Researcher: The target is an SCP2 domain-containing protein from Patulibacter, possibly just one domain of it: MPEPFRSPEELREVIDRLLAAMLRDELLIPRFAHYRVSHELRVTDTDQVLQARSLPPGSAVSGEWHWPETREQRWPVAVRFAMSADVMNRYLHGREPLVLAVARRRIRVSGDVKAALGIIPLRERTTELYEQLVATDYPHLAL

The starting antibody Fv, with its heavy chain (HC) and light chain (LC), is: VH: QVQLVQSGPEVKKPGTSMKISCKASGFTFTNLLMQWVRQARGQRLEWIGWIVIGKGFTNYAQKFQERVTITRDMSTSTAYMELSSLRSEDTAVYYCAAKDTLIGYSPYWGQGTLVTVSS VL: DIQMTQSPSSLSASVGDRVTITCRASQSISSYLNWYQQKPGRAPKLLIYAASSLESGVPSRFSGSGSGTDFTLTISSLQPEDFATYYCQQTFDQLYTFGQGTKLEIK

Predicted structure:
């Protein structure tokens, strides 16, 4: 059980809804284009793997994501993150500072550390969208 | 007994603003997600926006983004929807609808408020 | 915005008929789809939430199915009180949208 999420399926659903909102968000769309996101996140509780990336300038959408189940389905990424479901919830609420979480080994980061800086311009607006989603449909994820 | 009671009908001139109230009773007001929906005569339902009462988060349909403001007053358990720069095509019945986000989905609807915009 | 398209726009049916109304989303909305019934001069009434969950007090002749992009509302045996307009609504994203409605007329 990936607490505080009720199931691996709910975790995926919440993240799918968040990413869909981010890719339509007027503040985030130009930041995806500018910062060239290329990330992987492993949820250590469930071994679910999320990959997200910016699409080339001029594309109909600014980015895409998927949940590969096999190594062959994975695409190349610049940076990888690993964290528990609980740490992910705290991070999305803006309650898990990245530098401290890495120092305390709550979040593991590997690959191109400079590429991880591309998350910083996205963070504040992502937290706002996440907290709205939690407030409307997932009150059990609130902090 | 839960209830949403909206303010009465309004007749407005083009270019002015209108503001409708929606008073909630029998609810835990801070738990509500409240949406606003309108319907012109013989037309489809049209979503305007919502407010999460507790945190004050709002979202508006793009069509209304520049003209609509949704607010709430915690002390009176009342939400408000204001639409500015009125046009004749804004003539419609306006509804509020609320659900309790902790208990689950059972949206209750207000009685509707007719707003007539006549030149 | 996520666009919701209902079919048909209107239909006529007799009491006792099985009626099917469909709703298609422009992108996947998982199961975040509500069905409403609206009678003339009245506020909409929720029938189905989460694509297939029947709201309390709604007759069991109403059912909903589907996920992703294609959704169906079924009335298994039409009753005289079912004359109404039916709307779907997605709540998947933070900008909700309604379908255009399906007017059900009883012959």
């Amino acid at each position: 059980m990936p607490e505080p999420f009720r199931s691996p399926e709910e975790l995926r659903e919440v993240i799918d809804r968040l990413l869909a909102a981010m890719l339509r968000d007027e503040l985030l769309i130009p930041r995806f284009a500018h910062y060239r996101v290329s990330h992987e996140l492993r949820v250590t509780d469930t071994d679910q793997v999320l990959q997200a990336r910016s699409l080339p300038p001029g594309s109909a959408v600014s980015g895409e994501w998927h949940w590969p189940e096999t190594r062959e389905q994975r695409w190349p990424v610049a940076v990888r993150f690993a964290m528990s479901a609980d740490v992910m919830n705290r991070y999305l609420h803006g309650r898990e500072p990245l530098v401290l979480a890495v120092a305390r080994r709550r979040i593991r980061v590997s690959g191109d550390v400079k590429a991880a800086l591309g998350i910083i311009p996205l963070r504040e607006r992502t937290t706002e969208l996440y907290e709205q989603l939690v407030a409307t449909d997932y009150p059990h994820l609130a902090l | 007994q839960v209830q949403l009671v909206q303010s009465g009908p309004e007749v407005k001139k083009p270019g002015t603003s209108m503001k409708i109230s929606c008073k909630a009773s029998g609810f835990t007001f801070t738990n509500l997600l409240m949406q606003w929906v309108r319907q012109a005569r013989g037309q489809r339902l049209e979503w305007i926006g919502w407010i999460v009462i507790g945190k004050g988060f709002t979202n508006y349909a793009q069509k209304f983004q520049e003209r609509v403001t949704i607010t709430r007053d915690m002390s009176t358990s009342t939400a408000y929807m204001e639409l500015s720069s009125l046009r004749s095509e804004d003539t419609a019945v306006y509804y509020c609808a609320a659900k309790d986000t902790l208990i689950g989905y059972s949206p209750y609807w207000g009685q509707g408020t007719l707003v007539t915009v006549s030149s | 915005d996520i666009q919701m398209t209902q079919s048909p726009s209107s239909l006529s049916a007799s009491v006792g008929d099985r009626v099917t109304i469909t709703c298609r989303a422009s992108q996947s909305i998982s199961s975040y789809l509500n069905w409403y019934q609206q009678k003339p001069g009245r506020a909409p009434k929720l029938l189905i939430y989460a694509a297939s969950s029947l709201e309390s007090g709604v007759p069991s002749r109403f059912s909903g199915s589907g996920s992703g992009t294609d959704f169906t509302l079924t009335i298994s045996s039409l009753q005289p009180e079912d004359f109404a307009t039916y709307y779907c609504q997605q709540t998947f994203d933070q900008l909700y949208t309604f379908g255009q409605g399906t007017k059900l007329e009883i012959k």

Modeller: All the structures and binding effects discussed here are computed, and none is measured.

Researcher: Numbering sequentially along each chain, what happens with LC Asp93 to Glu?

Modeller: The mutant is predicted to bind far worse. Asp93, in CDR-L3, forms a salt bridge with target Arg24, and with Glu no binding arrangement can be modelled reliably. The charge is unchanged, so the extra side-chain carbon may put it in the wrong place.

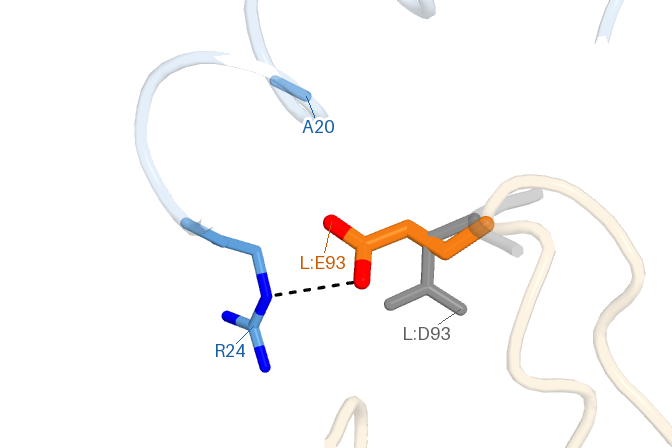
LC Asp93 to Glu near target Ala20 and Arg24, with the old side chain gray, the new one orange and target residues blue. Dashes in these pictures mark polar contacts in a single prediction; the text follows the consensus of the predictions, so the two can differ.

Researcher: And LC Phe92 to Val?

Modeller: Predicted affinity decreases sharply. In CDR-L3, Phe92 lies against target Arg17 and hydrogen-bonds to it through its backbone. The Val mutant's placement is uncertain. Val retains the backbone groups, but is probably too small to replace the ring.

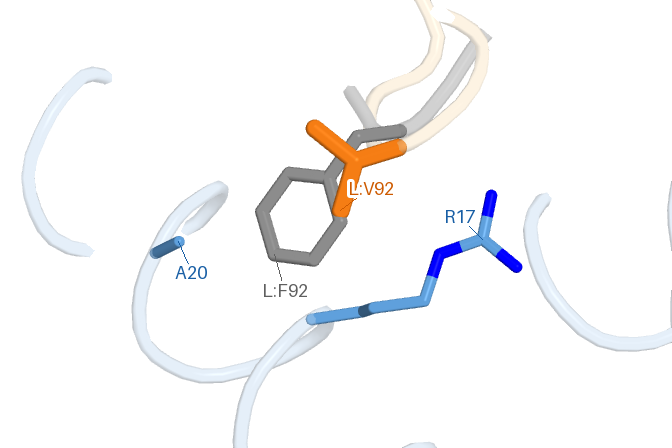
LC Phe92 to Val, laid onto the earlier pose, with target Arg17 and Ala20.

Researcher: What does LC Gln94 to Arg do?

Modeller: The modelled interaction gets much weaker. Gln94, also in CDR-L3, hydrogen-bonds to the backbone of target Leu129, while Arg yields no trustworthy complex. A long, charged side chain may be hard to accommodate against this helix.

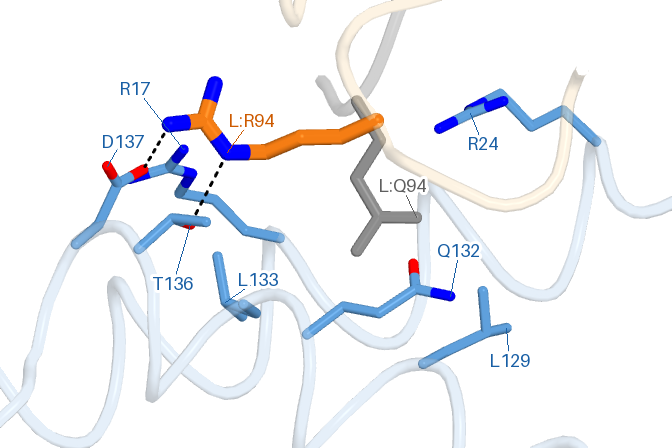
LC Gln94 to Arg among target Arg17, Arg24, Leu129, Gln132, Leu133, Thr136 and Asp137.

Researcher: How does LC Ser30 to Leu fare?

Modeller: It is predicted to bind better, and becomes the best design so far. Ser30, in CDR-L1, hydrogen-bonds to target Glu13, whereas Leu only grazes that residue. These contacts don't explain the gain, though they suggest the hydrogen bond is dispensable.

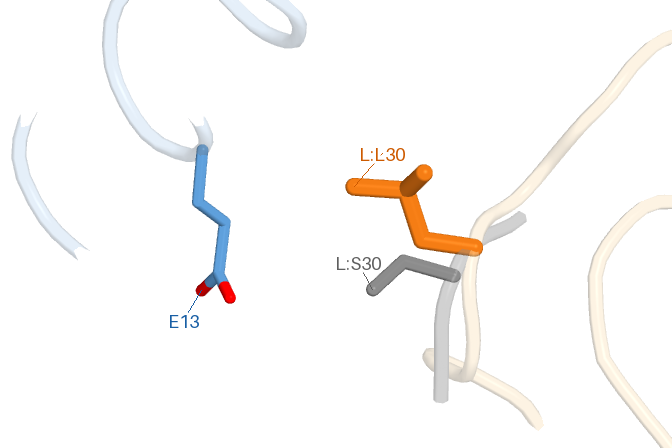
LC Ser30 to Leu beside target Glu13.

Researcher: With Leu30 in place, what about LC Gln94 to Ser?

Modeller: Predicted affinity decreases steeply. In the best design so far, Gln94 merely brushes target Gln132, Leu133 and Thr136, yet with Ser the binder has no dependable placement. Such light contacts hardly account for the loss, although a shorter side chain might leave a gap.

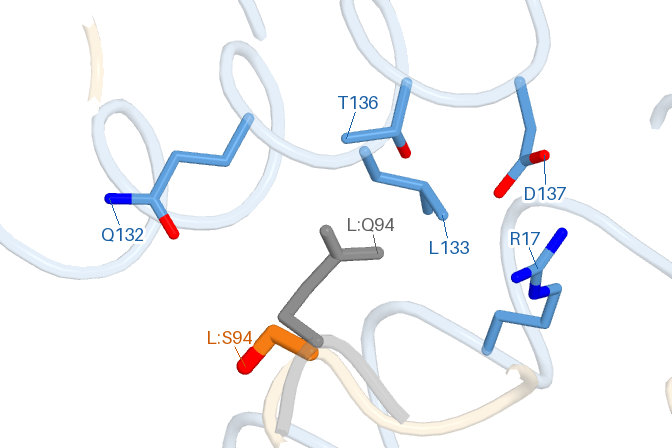
LC Gln94 to Ser, laid onto the earlier pose, with target Arg17, Gln132, Leu133, Thr136 and Asp137.

Researcher: What comes of HC Leu33 to Ile?

Modeller: This mutant is expected to bind far worse. Leu33, in CDR-H1, rests on target Thr136, and the Ile complex is too uncertain to read. Both are equally large and nonpolar, so Ile's branching next to the backbone may be the obstacle.

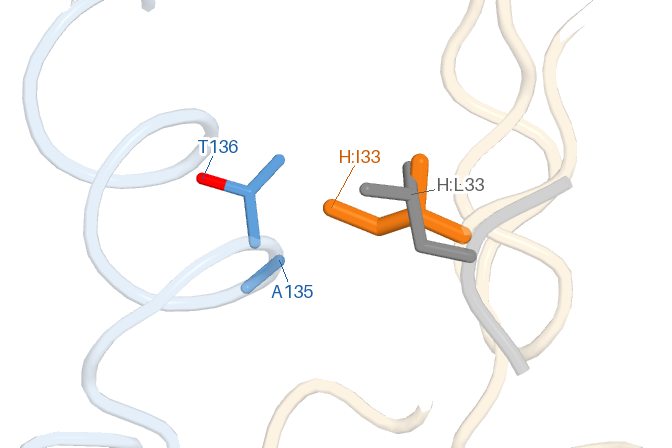
HC Leu33 to Ile, laid onto the earlier pose, with target Ala135 and Thr136.

Researcher: And HC Trp50 to Gly?

Modeller: The modelled interaction becomes far weaker. Trp50, in CDR-H2, covers target Gln132 and Thr136, and without it no convincing complex emerges. Gly removes the whole side chain, probably leaving a hollow and loosening the binder's backbone.

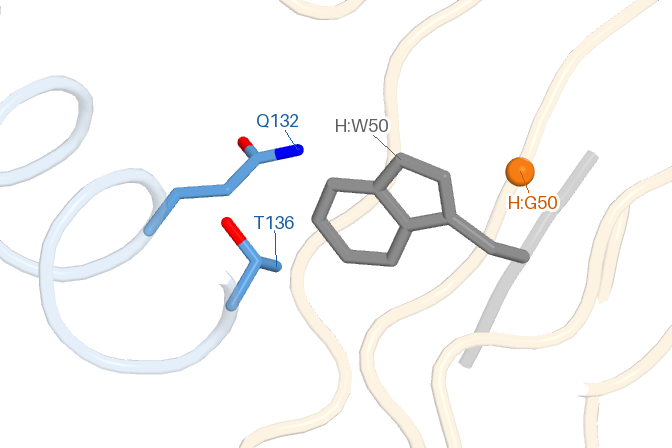
HC Trp50 to Gly beside target Gln132 and Thr136.

Researcher: What is the effect of LC Phe92 to Gln?

Modeller: There is a large decrease in predicted affinity. In the best design so far, Phe92 sits against both Arg17 and Ala20 of the target and keeps its backbone hydrogen bond to Arg17. Where the Gln mutant sits is unclear. A flexible, polar amide is probably a poor substitute for a flat ring on this surface.

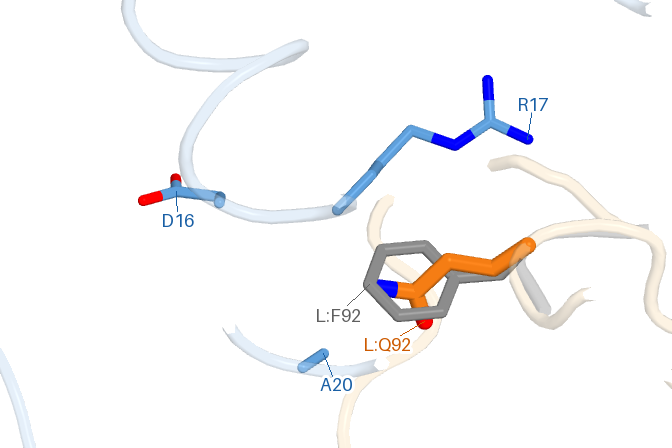
LC Phe92 to Gln, laid onto the earlier pose, with target Asp16, Arg17 and Ala20.

Researcher: How about HC Val52 to Arg?

Modeller: It is predicted to bind much worse. Val52, in CDR-H2, makes a nonpolar contact with target Ala135, and the Arg mutant cannot be positioned with confidence. Arg probably crowds this spot, and an alanine side chain offers its charge no partner.

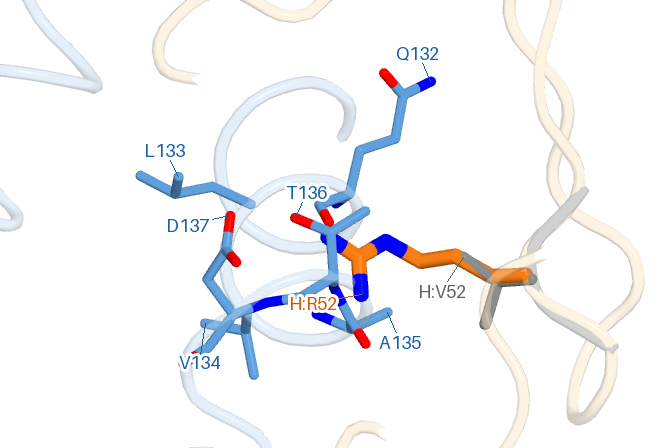
HC Val52 to Arg, laid onto the earlier pose, with target Gln132 through Asp137.

Researcher: What happens with LC Tyr32 to Arg?

Modeller: The modelled interaction gets stronger, so this change joins Leu30 in the best design so far. Tyr32, in CDR-L1, hydrogen-bonds to target Glu13, Arg17 and Tyr138, and leans on Glu13 and Arg17. Arg keeps the Tyr138 hydrogen bond and the packing against Arg17, and forms salt bridges with target Glu13 and Asp137. Its positive charge comes close to that of Arg17, but pairing with the acidic residues apparently outweighs the repulsion.

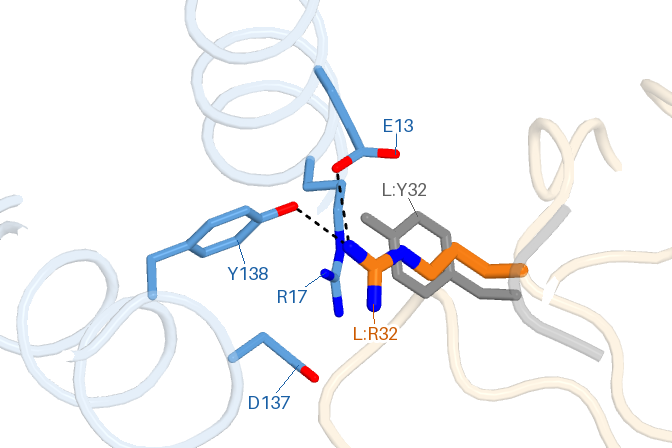
LC Tyr32 to Arg among target Glu13, Arg17, Asp137 and Tyr138.

Researcher: On that background, what does HC Lys99 to Asp do?

Modeller: Predicted affinity decreases greatly. Lys99, in CDR-H3, forms a salt bridge with target Asp137, and the mutant has no reliable bound structure. Reversing the charge would remove that attraction and could set one carboxylate against another.

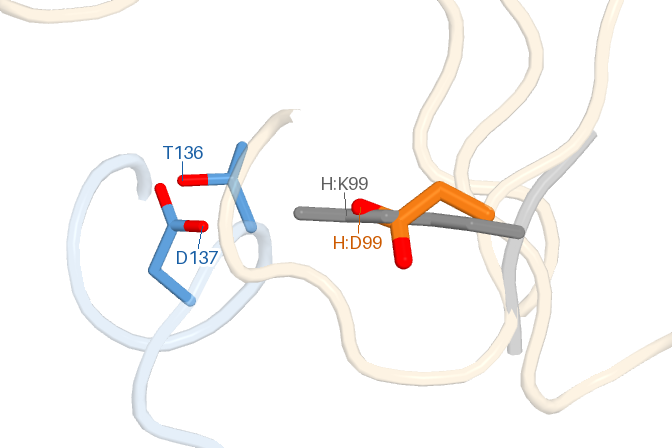
HC Lys99 to Asp, laid onto the earlier pose, with target Thr136 and Asp137.

Researcher: And LC Phe92 to Leu?

Modeller: The mutant is predicted to bind far worse. Phe92 still lies over target Arg17 and Ala20, with its backbone bonded to Arg17, while Leu leaves the complex in doubt. Taken with Val and Gln, this suggests that nonpolar character alone is insufficient and that the ring's broad, flat shape matters.

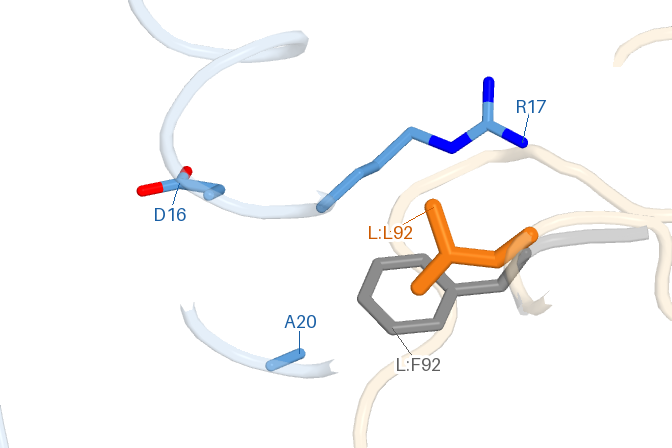
LC Phe92 to Leu, laid onto the earlier pose, with target Asp16, Arg17 and Ala20.

Researcher: How does LC Leu30 to Arg turn out?

Modeller: The modelled interaction is much weaker. Leu30 now rests against target Glu13. With Arg, the binder sits differently on the target, and the new side chain touches target Glu128 and forms salt bridges with Glu128 and Glu131. Those belong to another binding arrangement, so they cannot be counted as additions to the existing interface.

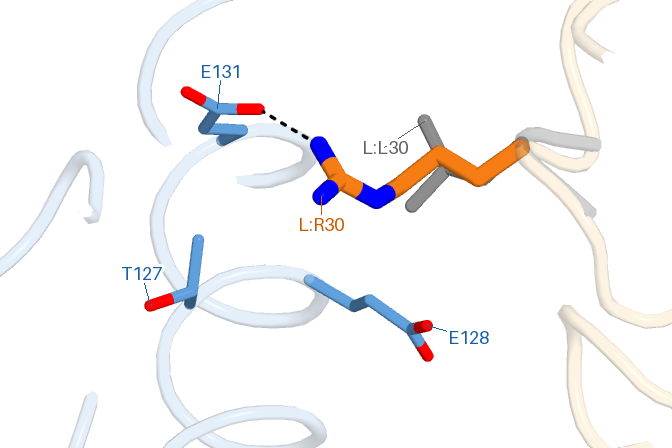
LC Leu30 to Arg, with the old binder laid onto the new pose, beside target Thr127, Glu128 and Glu131.

Researcher: What about LC Leu30 to Glu?

Modeller: Predicted affinity decreases by a wide margin. In place of Leu's contact with target Glu13, there is no credible complex to inspect. Repulsion from Glu13 is plausible, but Arg also fares badly, so the position may simply prefer an uncharged side chain.

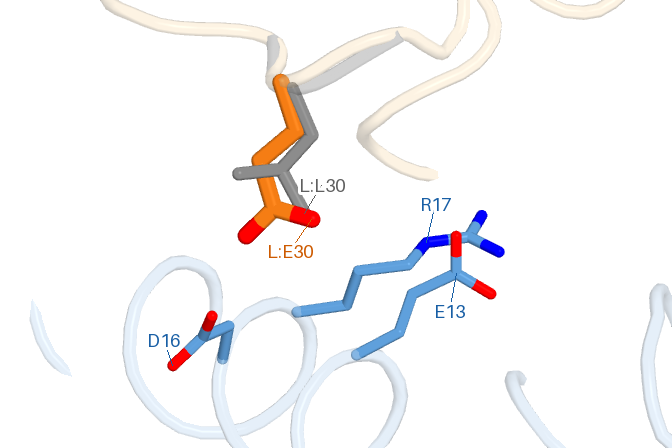
LC Leu30 to Glu, laid onto the earlier pose, with target Glu13, Asp16 and Arg17.

Researcher: What is the result of LC Gln94 to Phe?

Modeller: It is predicted to bind far better, and is carried forward with Leu30 and Arg32. Where Gln only skims target Gln132, Leu133 and Thr136, Phe nestles against Leu129, Gln132 and Leu133. HC Val52 also gains a contact with target Thr136. The ring seems to fill a largely nonpolar patch on the helix, which would suit neither charged Arg nor small, polar Ser.

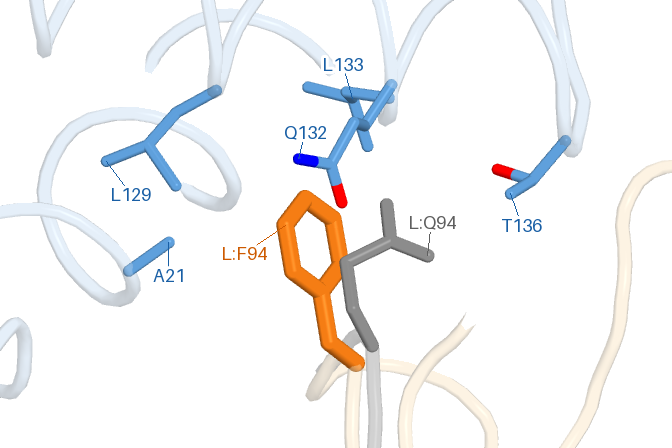
LC Gln94 to Phe among target Ala21, Leu129, Gln132, Leu133 and Thr136.

Researcher: And HC Leu33 to Ser?

Modeller: The modelled interaction gets weaker, so Leu stays. Leu33 touches target Thr136, whereas Ser makes no consistent contact with the target, probably because it is too short. Together with the Ile result, this suggests that both reach and shape matter here.

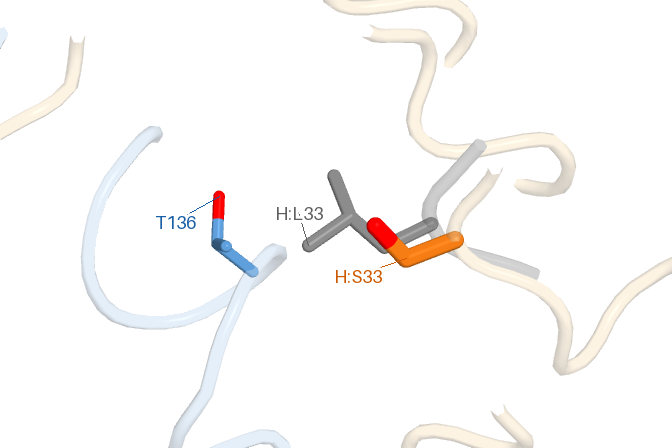
HC Leu33 to Ser beside target Thr136.

Researcher: Which design is best overall?

Modeller: The one combining LC Ser30 to Leu, LC Tyr32 to Arg and LC Gln94 to Phe. It is predicted to bind far better than the start, and its interface is modelled with confidence.

Its sequence is: VH: QVQLVQSGPEVKKPGTSMKISCKASGFTFTNLLMQWVRQARGQRLEWIGWIVIGKGFTNYAQKFQERVTITRDMSTSTAYMELSSLRSEDTAVYYCAAKDTLIGYSPYWGQGTLVTVSS VL: DIQMTQSPSSLSASVGDRVTITCRASQSILSRLNWYQQKPGRAPKLLIYAASSLESGVPSRFSGSGSGTDFTLTISSLQPEDFATYYCQQTFDFLYTFGQGTKLEIK

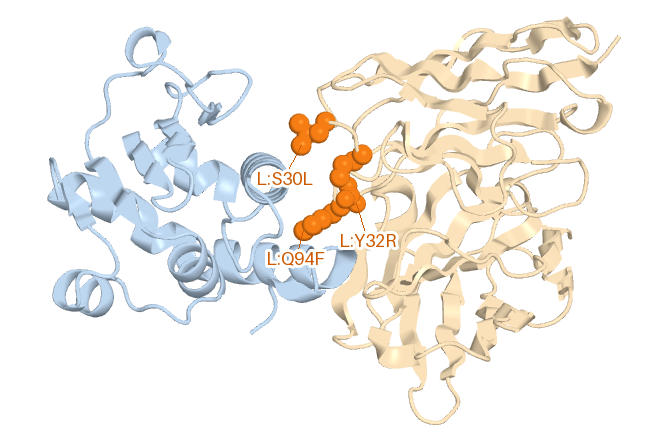
The whole final complex, with the target pale blue, the binder pale orange and the side chains that differ from the start as orange spheres.

Researcher: What does this target want from a binder?

Modeller: The predictions favor close packing on two helical stretches, supported by well-placed charges. Along target Glu13 to Arg24, they favor uncharged Leu at LC 30, Phe at LC 92 over Asp16, Arg17 and Ala20, and the short acid Asp at LC 93 for Arg24. Arg at LC 32 links the stretches by pairing with target Glu13 and Asp137.

Along target Leu129 to Asp137, they favor an aromatic ring at LC 94 against Leu129, Gln132 and Leu133, nonpolar HC Leu33, Trp50 and Val52 around Thr136, and positive HC Lys99 for Asp137. HC Phe57, Asn59, Thr101 and Leu102 and LC Thr91 also contact the target, but no mutant tests them.

The predictions argue against shrinking the packing side chains, putting Arg at HC 52 or LC 94, placing either charge at LC 30, and reversing the charge at HC 99. Even conservative changes, such as Asp to Glu at LC 93 or Leu to Ile at HC 33, carry a large predicted cost, so shape deserves as much attention as chemical class.